# Shaping a minibinder against a STAS domain protein

The target is a STAS domain-containing protein from Gammaproteobacteria. Its binding site is mostly helical, with adjoining loops, and mixes nonpolar and polar side chains.

Target sequence: MSERQVVVFSVDSESYSKPWAELKALGLDAIRQGELVIDVSAWTEASSAHLAVMVYWWQSAKTIDRSVTVTGMNPTFKTLAELGGVTCIETGEPDAGH

Starting minibinder, 69 residues: SMREKKIKRLREILKDNPEGLKLLDEFIELFKKIDPDKIEKKFIKIVKKNPKKRQAIRIMIGLQVAFLQ

Modelled complex:
């Protein structure tokens, strides 16, 4: 059984305004570091576009047999994730068929 | 391309759902006309008018993820 390291990466409030390409890169760079927790609590607004980036990070980690867990989502993000059927990003658990 | 593969998968999921397919096509047309940075407001307006909000949100997010590819 190999040792796992949990790496916490926290976004900052300024990153919320970054374009999709920069947001993608932030999470992809972090994913390469192992078992990752991405803390988005500094993002006090919410949008489906930012939620889609979080889903993209989660899916990208799966392609290299890694896991990502997103934490610190505000209540509006949590509601969007539930309605959109993507709460897997908070639990880290894959959906069936992944 | 991976984007096109994900869009094709969304259409297959919606194959027996003409309302969902119409909404998907409407969202795709917006991506052709509007910068990704500004498209969110248009999507939300459409979702708010849709009586099946869960479905509309799932289609919106699925397509946004496809366009992130």
């Amino acid at each position: 059984m190999s040792e796992r390291q949990v790496v916490v990466f926290s976004v900052d409030s300024e990153s919320y305004s970054k374009p999709w390409a920069e947001l993608k890169a932030l999470g992809l760079d972090a994913i390469r570091q192992g078992e990752l927790v991405i803390d988005v609590s500094a993002w006090t607004e919410a949008s489906s576009a930012h939620l889609a980036v979080m889903v993209y990070w989660w899916q990208s980690a799966k392609t290299i047999d890694r896991s990502v867990t997103v934490t610190g989502m505000n209540p509006t993000f949590k509601t969007l994730a539930e309605l959109g059927g993507v709460t897997c990003i908070e639990t880290g658990e894959p959906d069936a068929g992944h | 391309s991976m984007r096109e593969k994900k869009i094709k998968r969304l259409r297959e999921i919606l194959k027996d759902n003409p309302e969902g397919l119409k909404l998907l096509d409407e969202f795709i047309e917006l991506f052709k006309k509007i910068d990704p940075d500004k498209i969110e407001k248009k999507f939300i307006k459409i979702v708010k008018k849709n009586p099946k909000k869960r479905q509309a949100i799932r289609i919106m997010i699925g397509l946004q993820v496809a366009f992130l590819q």

Every structure and binding outcome here comes from computation rather than measurement. Each variant is compared with the parent, the best design so far, and its substitutions are carried forward only if predicted binding improves. All substitutions are in the binder.

## 1. I34D, K48M, G62R and Q69N

Problem: The binder's terminal Gln69 rests on target Tyr56, while its Ile34, Lys48 and Gly62 have no steady target contact. Does this variant lose predicted affinity?

Solution: No, it gains predicted affinity and becomes the parent. Asn69 stays on Tyr56, Arg62 grazes target His98, and Asp34 and Met48 make no lasting contact. These contacts do not explain the gain, and no single substitution can be credited.

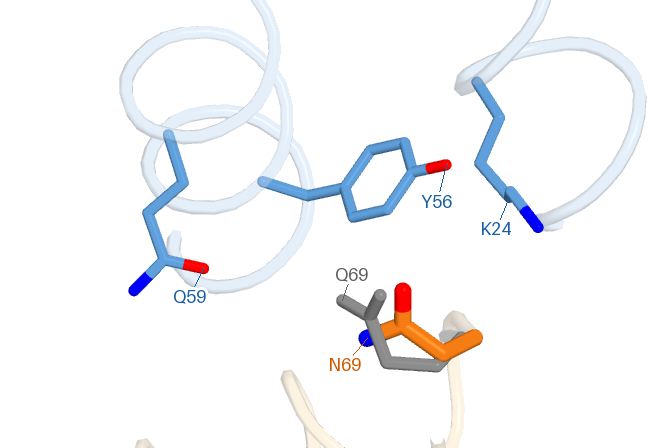
Q69N, with the old side chain gray, the new one orange, and target Lys24, Tyr56 and Gln59 blue. In every panel, a dashed line is a polar contact in that particular model; some don't hold up in repeat predictions, and the text doesn't count them.

## 2. R58E and L68A

Problem: In binder helix 4, Arg58 lies against target Gly84. Leu68 nestles among target Trp20, Lys24, Ala52, Val53 and Tyr56, its backbone hydrogen-bonded to Lys24. Is this pair expected to strengthen, weaken or preserve binding?

Solution: It weakens binding greatly, by this prediction. Ala68 keeps the backbone bond but packs only against Trp20 and Ala52, and Glu58 just brushes target Leu83. Alanine probably leaves a nonpolar hollow underfilled, although the charge reversal may also contribute.

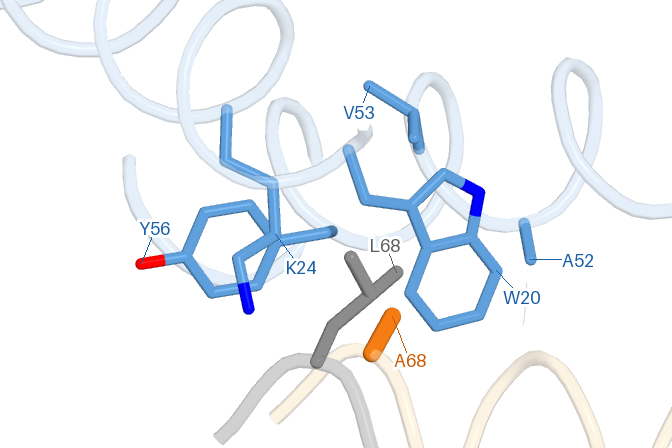
L68A beside target Trp20, Lys24, Ala52, Val53 and Tyr56.

## 3. P36A, E40R, R58K and L68V

Problem: In binder helix 3, Pro36 touches target Trp20, and Glu40 hydrogen-bonds to target Ser48 and Ala49. Arg58 meets target Gly84, and Leu68 fills its hollow. Does the binder bind better with these substitutions?

Solution: No, it is predicted to bind far worse, and no reliable pose emerges. Arginine cannot accept hydrogen bonds as glutamate does, and valine has less reach than leucine, but the effects cannot be separated.

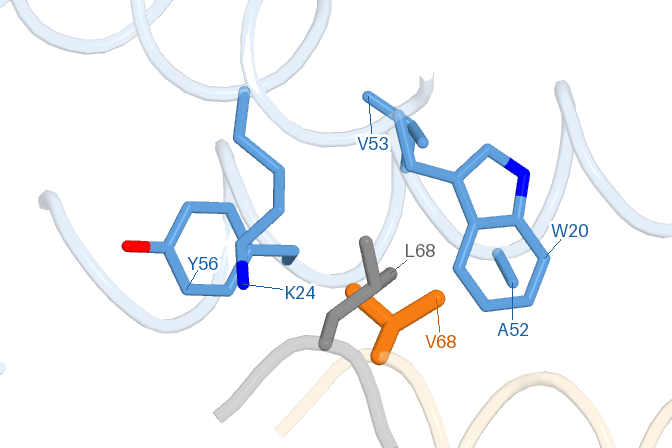
L68V with target Trp20, Ala52 and Tyr56.

## 4. I61M and L68Y

Problem: Binder Ile61 skims target Leu51, Ala52, Leu80, Gly84 and Val86, while Leu68 sits by target Trp20 and Tyr56. Is this variant a worse binder than the parent?

Solution: Yes, its computed binding is much worse, and its placement is uncertain. Tyrosine may be too bulky for the hollow, though Met61 could share the blame.

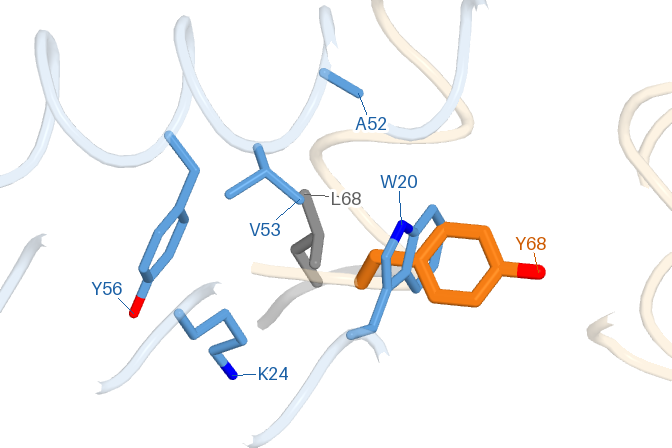
L68Y laid onto the parent's pose, near target Trp20, Val53 and Tyr56.

## 5. R58K, R62V, F67S and L68A

Problem: Binder Arg58 contacts target Gly84, Arg62 and Phe67 graze target His98 and Trp20 respectively, and Leu68 occupies the hollow. Does substituting them impair binding?

Solution: Yes, predicted binding is severely impaired, with no dependable pose. L68A recurs from variant 2, which casts suspicion on lost leucine packing without isolating it.

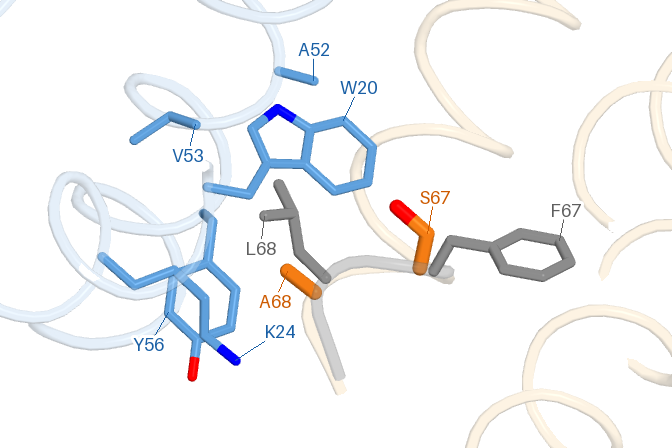
L68A and F67S overlaid on the parent's pose, with target Trp20, Lys24 and Tyr56.

## 6. D37E, R58V, Q64H and L68K

Problem: Binder Asp37 hydrogen-bonds to the backbone of target Trp20. Gln64 touches Trp20 and hydrogen-bonds to target Ser48, while Arg58 meets target Gly84 and Leu68 the hollow. Which binds more strongly, variant or parent?

Solution: The parent, by a wide predicted margin. The variant cannot be placed with confidence. Burying a charged lysine among nonpolar groups is one plausible cost among several.

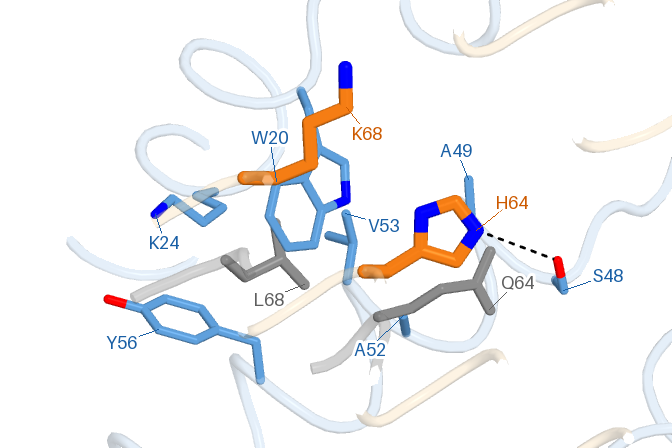
Q64H and L68K near target Trp20, Ser48, Ala52 and Tyr56.

## 7. Q64V

Problem: Binder Gln64, in helix 4, lies against target Trp20 and Ser48 and hydrogen-bonds to the serine. Does the Q64V variant lose affinity?

Solution: Yes, much predicted affinity is lost. Val64 contacts target Ala52 instead, and binder Ile61 settles against target Leu51. The added packing apparently cannot replace glutamine's reach and polar amide.

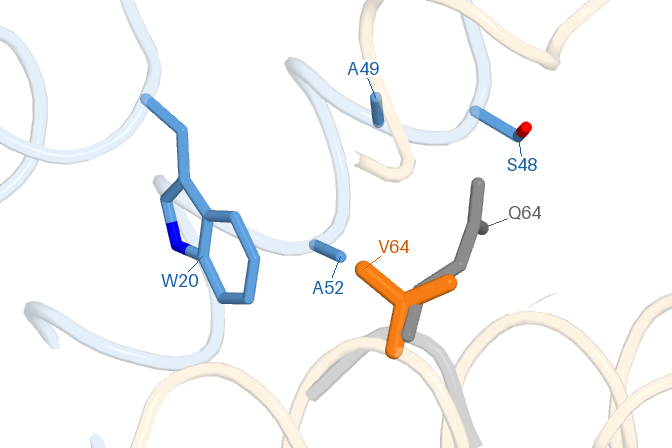
Q64V beside target Trp20, Ser48 and Ala52.

## 8. N17S, D37N, Q64I and V65A

Problem: Binder Asn17, in a loop, has no steady target contact. Asp37 and Gln64 hydrogen-bond to target Trp20 and Ser48 respectively, and Val65 rests on target Ala52 and Val55. Does this set strengthen, weaken or preserve binding?

Solution: It sharply weakens modelled binding and leaves no trustworthy pose. Losing the Gln64 amide may be enough, given variant 7, although the other substitutions could add to the damage.

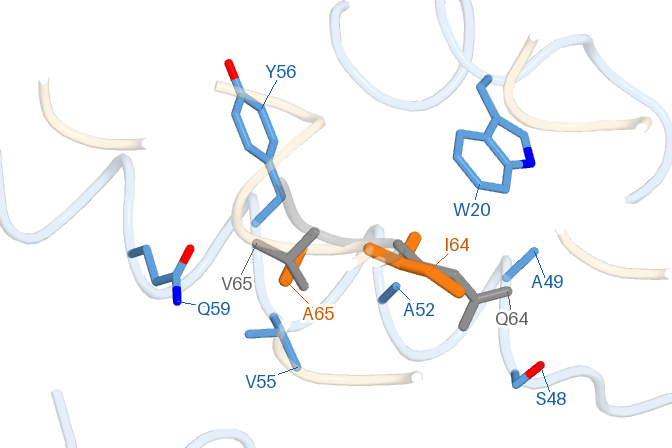
Q64I and V65A with target Ser48, Ala52 and Val55.

## 9. F31V and I59L

Problem: Phe31, in binder helix 2, leans on target Trp20, while Ile59 in helix 4 has no steady target partner. Does the binder bind better with this pair?

Solution: Yes, it is predicted to bind better, and both substitutions join the parent. Val31 still touches Trp20. Binder Asp34 now packs against target Pro19 and Trp20 and hydrogen-bonds to the Trp20 backbone, while bonds from binder Lys6 to target Gln59 and from Glu40 to target Ala49 disappear. The smaller valine may let the Asp34 loop approach, but neither substitution is tested alone.

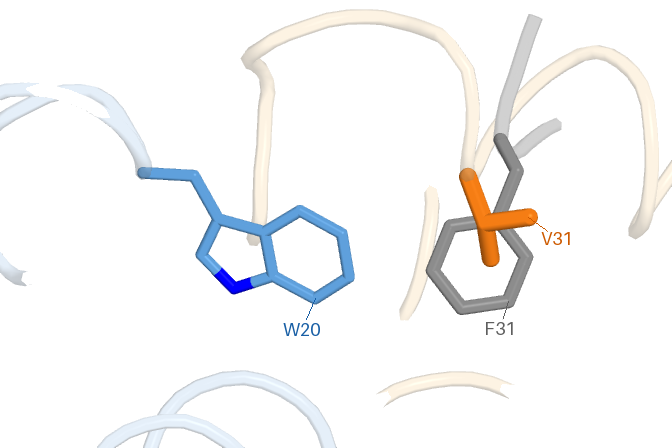
F31V beside target Trp20, with the old binder laid onto the new pose.

## 10. I57M and V65L

Problem: In binder helix 4, Ile57 contacts target Leu83, and Val65 covers target Ala52 and Val55. Is the binder worse after these substitutions?

Solution: Yes, predicted binding is far worse. Met57 keeps Leu83, while Leu65 holds Val55 but trades Ala52 for target Tyr56. Binder Asp34, Pro36 and Arg58 also lose some packing, suggesting that longer side chains disturb a close fit.

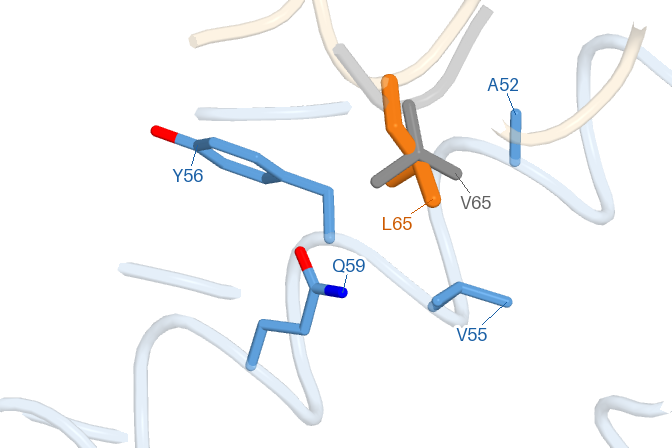
V65L near target Ala52, Val55 and Tyr56.

## 11. L68M

Problem: Binder Leu68 contacts target Trp20, Lys24, Ala52, Val53 and Tyr56. Does L68M impair binding?

Solution: Yes, computed binding is impaired, though less than in the earlier variants that change this position. Met68 keeps the same partners and backbone bond, while binder Arg58 loses target His98. The contacts explain little, but branched leucine may fit more snugly than flexible methionine.

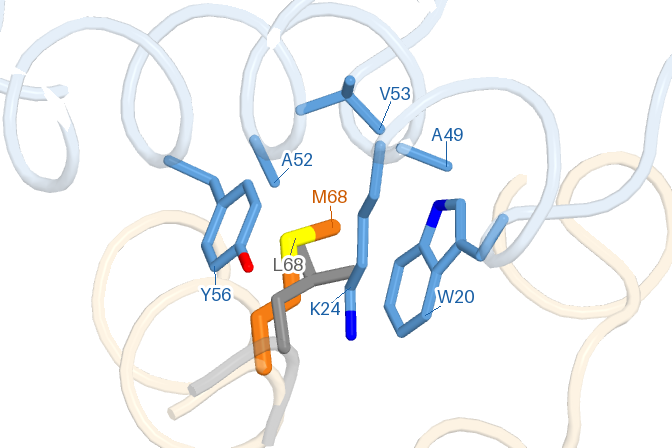
L68M among target Trp20, Lys24, Ala52, Val53 and Tyr56.

## 12. Q64L

Problem: In this parent, binder Gln64 touches target Trp20, Ser48 and Ala52, and hydrogen-bonds to Ser48 and the target's Ala49 backbone. Rank Q64L against the parent: which binds more strongly?

Solution: The parent is predicted to bind far more strongly. Leu64 retains the packing partners but forms neither hydrogen bond. Since leucine is close to glutamine in size, the missing amide is the likely cause.

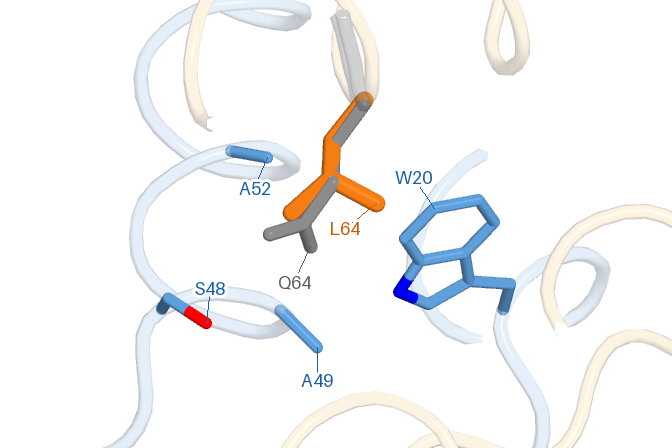
Q64L with target Trp20, Ser48, Ala49 and Ala52.

## 13. E40N and F43W

Problem: In binder helix 3, Glu40 lies against target Ser47 and Ser48, hydrogen-bonding to the latter's side chain and backbone. Phe43 contacts target Ser48 and Leu80. Does this variant lose affinity?

Solution: Yes, predicted affinity falls steeply. Asn40 merely brushes target Ala49, Trp43 finds no steady contact, and binder Val31 and Asp34 lose contacts around target Trp20. Asparagine may be too short to reach Ser48, or tryptophan too large to seat, or both.

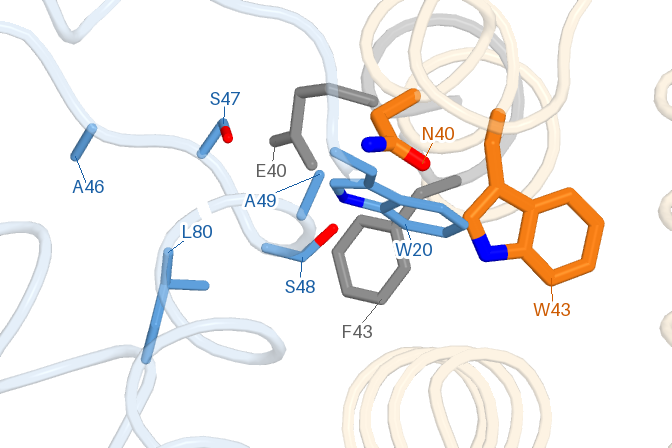
E40N and F43W near target Ser47, Ser48, Ala49 and Leu80.

## 14. K33L, P36Q, R54W and R58L

Problem: Binder Pro36 sits against target Pro19, Trp20 and His50, and Arg58 against target Gly84 and His98. Lys33 grazes Trp20, and Arg54 skims target Glu82 and Leu83. Does this set strengthen, weaken or preserve binding?

Solution: It greatly weakens predicted binding, and no convincing pose is found. Rigid proline may help position helix 3, but the loss cannot be assigned to one substitution.

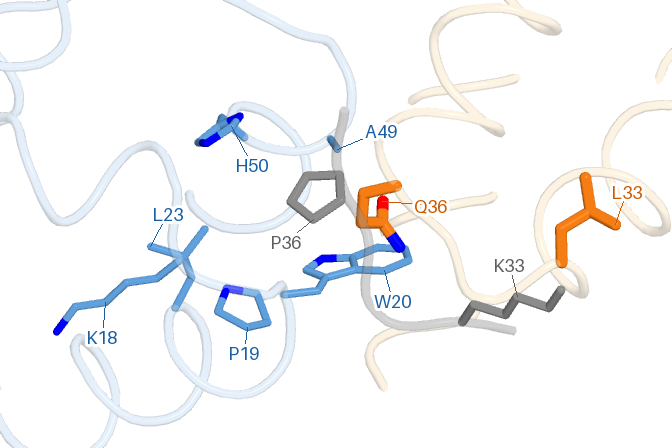
P36Q and K33L beside target Pro19, Trp20 and His50.

## 15. F67Y

Problem: Binder Phe67, in helix 4, has no steady target contact in this parent. Does the binder bind better with F67Y?

Solution: Yes, modelled binding improves, and this variant becomes the parent. Tyr67 makes no lasting contact either, so the contacts do not explain the gain. Its hydroxyl might suit a partly exposed position.

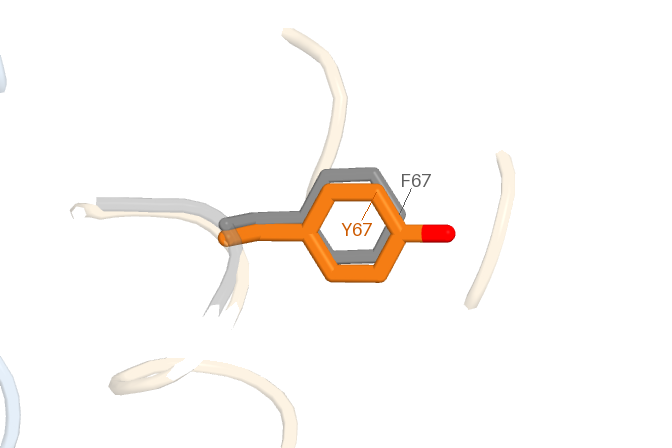
F67Y, with no target residue close enough to be drawn.

## 16. Q64I

Problem: Binder Gln64 now rests on target Trp20 and Ala52 and still hydrogen-bonds to target Ser48. Is the Q64I variant a worse binder than the parent?

Solution: Yes, it is expected to bind much worse. Ile64 touches Trp20, Ser48 and Ala52 without the hydrogen bond, and binder Asp34 loses its bond to the backbone of target Ala21. As with valine and leucine, nonpolar packing seems a poor replacement for the amide.

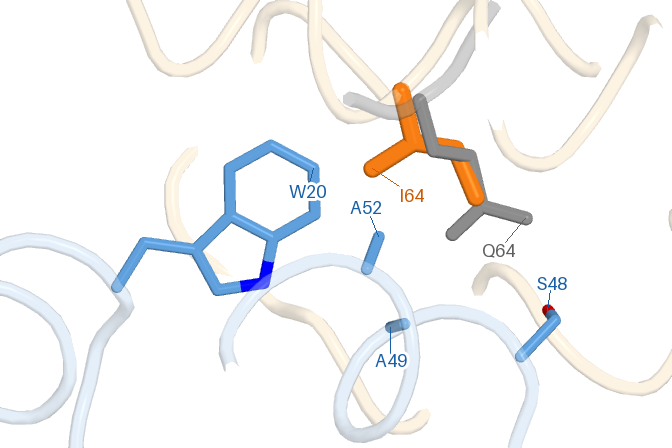
Q64I near target Trp20, Ser48 and Ala52.

## 17. R58Q

Problem: Binder Arg58, in helix 4, lies against target Gly84. Does R58Q impair binding?

Solution: Yes, predicted binding is impaired. Gln58 keeps Gly84 and adds a hydrogen bond to the backbone of target Leu83, while binder Pro36 loses target His50. Arginine's length or charge may matter more than the added bond.

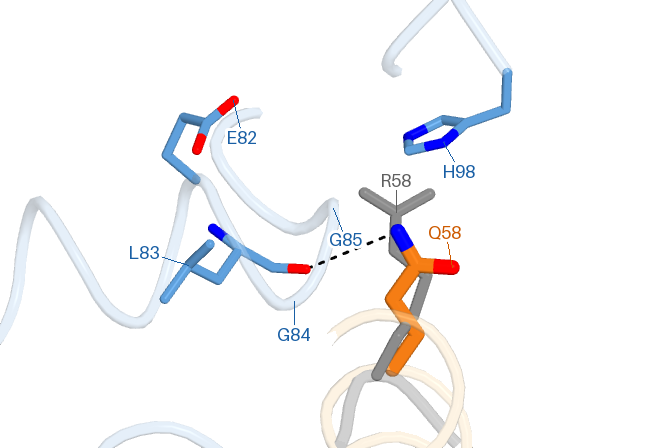
R58Q beside target Leu83, Gly84 and His98.

## What this target wants from a binder

The best design is variant 15, which carries F31V, I34D, K48M, I59L, G62R, F67Y and Q69N. It is predicted to bind far better than the start, with a confidently modelled interface.

Final sequence: SMREKKIKRLREILKDNPEGLKLLDEFIELVKKDDPDKIEKKFIKIVMKNPKKRQAIRLMIRLQVAYLN

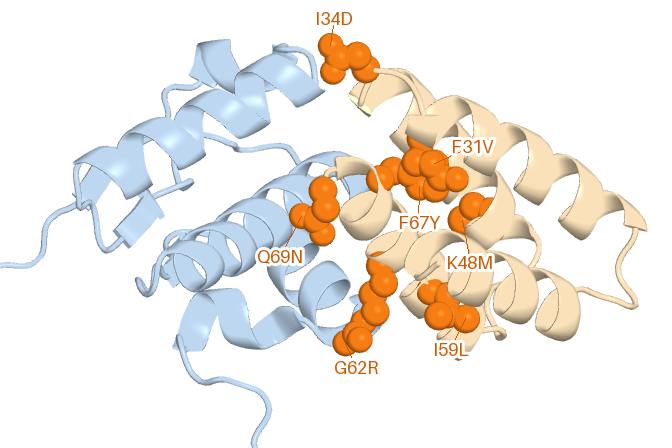
The final complex, with the target pale blue, the binder pale orange, and side chains that differ from the start as orange spheres.

The predictions favor a binder whose helix 4 combines close nonpolar packing with a well-placed polar group. Single substitutions give the clearest evidence: position 64 favors glutamine, whose amide bonds to target Ser48; position 68 favors leucine over methionine in the hollow by target Trp20 and Tyr56; and position 58 favors arginine over glutamine at target Gly84.

Combined substitutions give softer support for keeping the binder's compact Val65 on target Ala52 and Val55, Ile57 on target Leu83, and Glu40 and Phe43 around target Ser48. Binder Val31, Asp34 and Pro36 gather around target Trp20, with the aspartate bonding to the target backbone.

The predictions disfavor nonpolar replacements for binder Gln64 and, less certainly, smaller, bulkier or charged replacements for Leu68. The predicted gains all come from variants that keep those residues and change positions at the rim of the interface or outside it.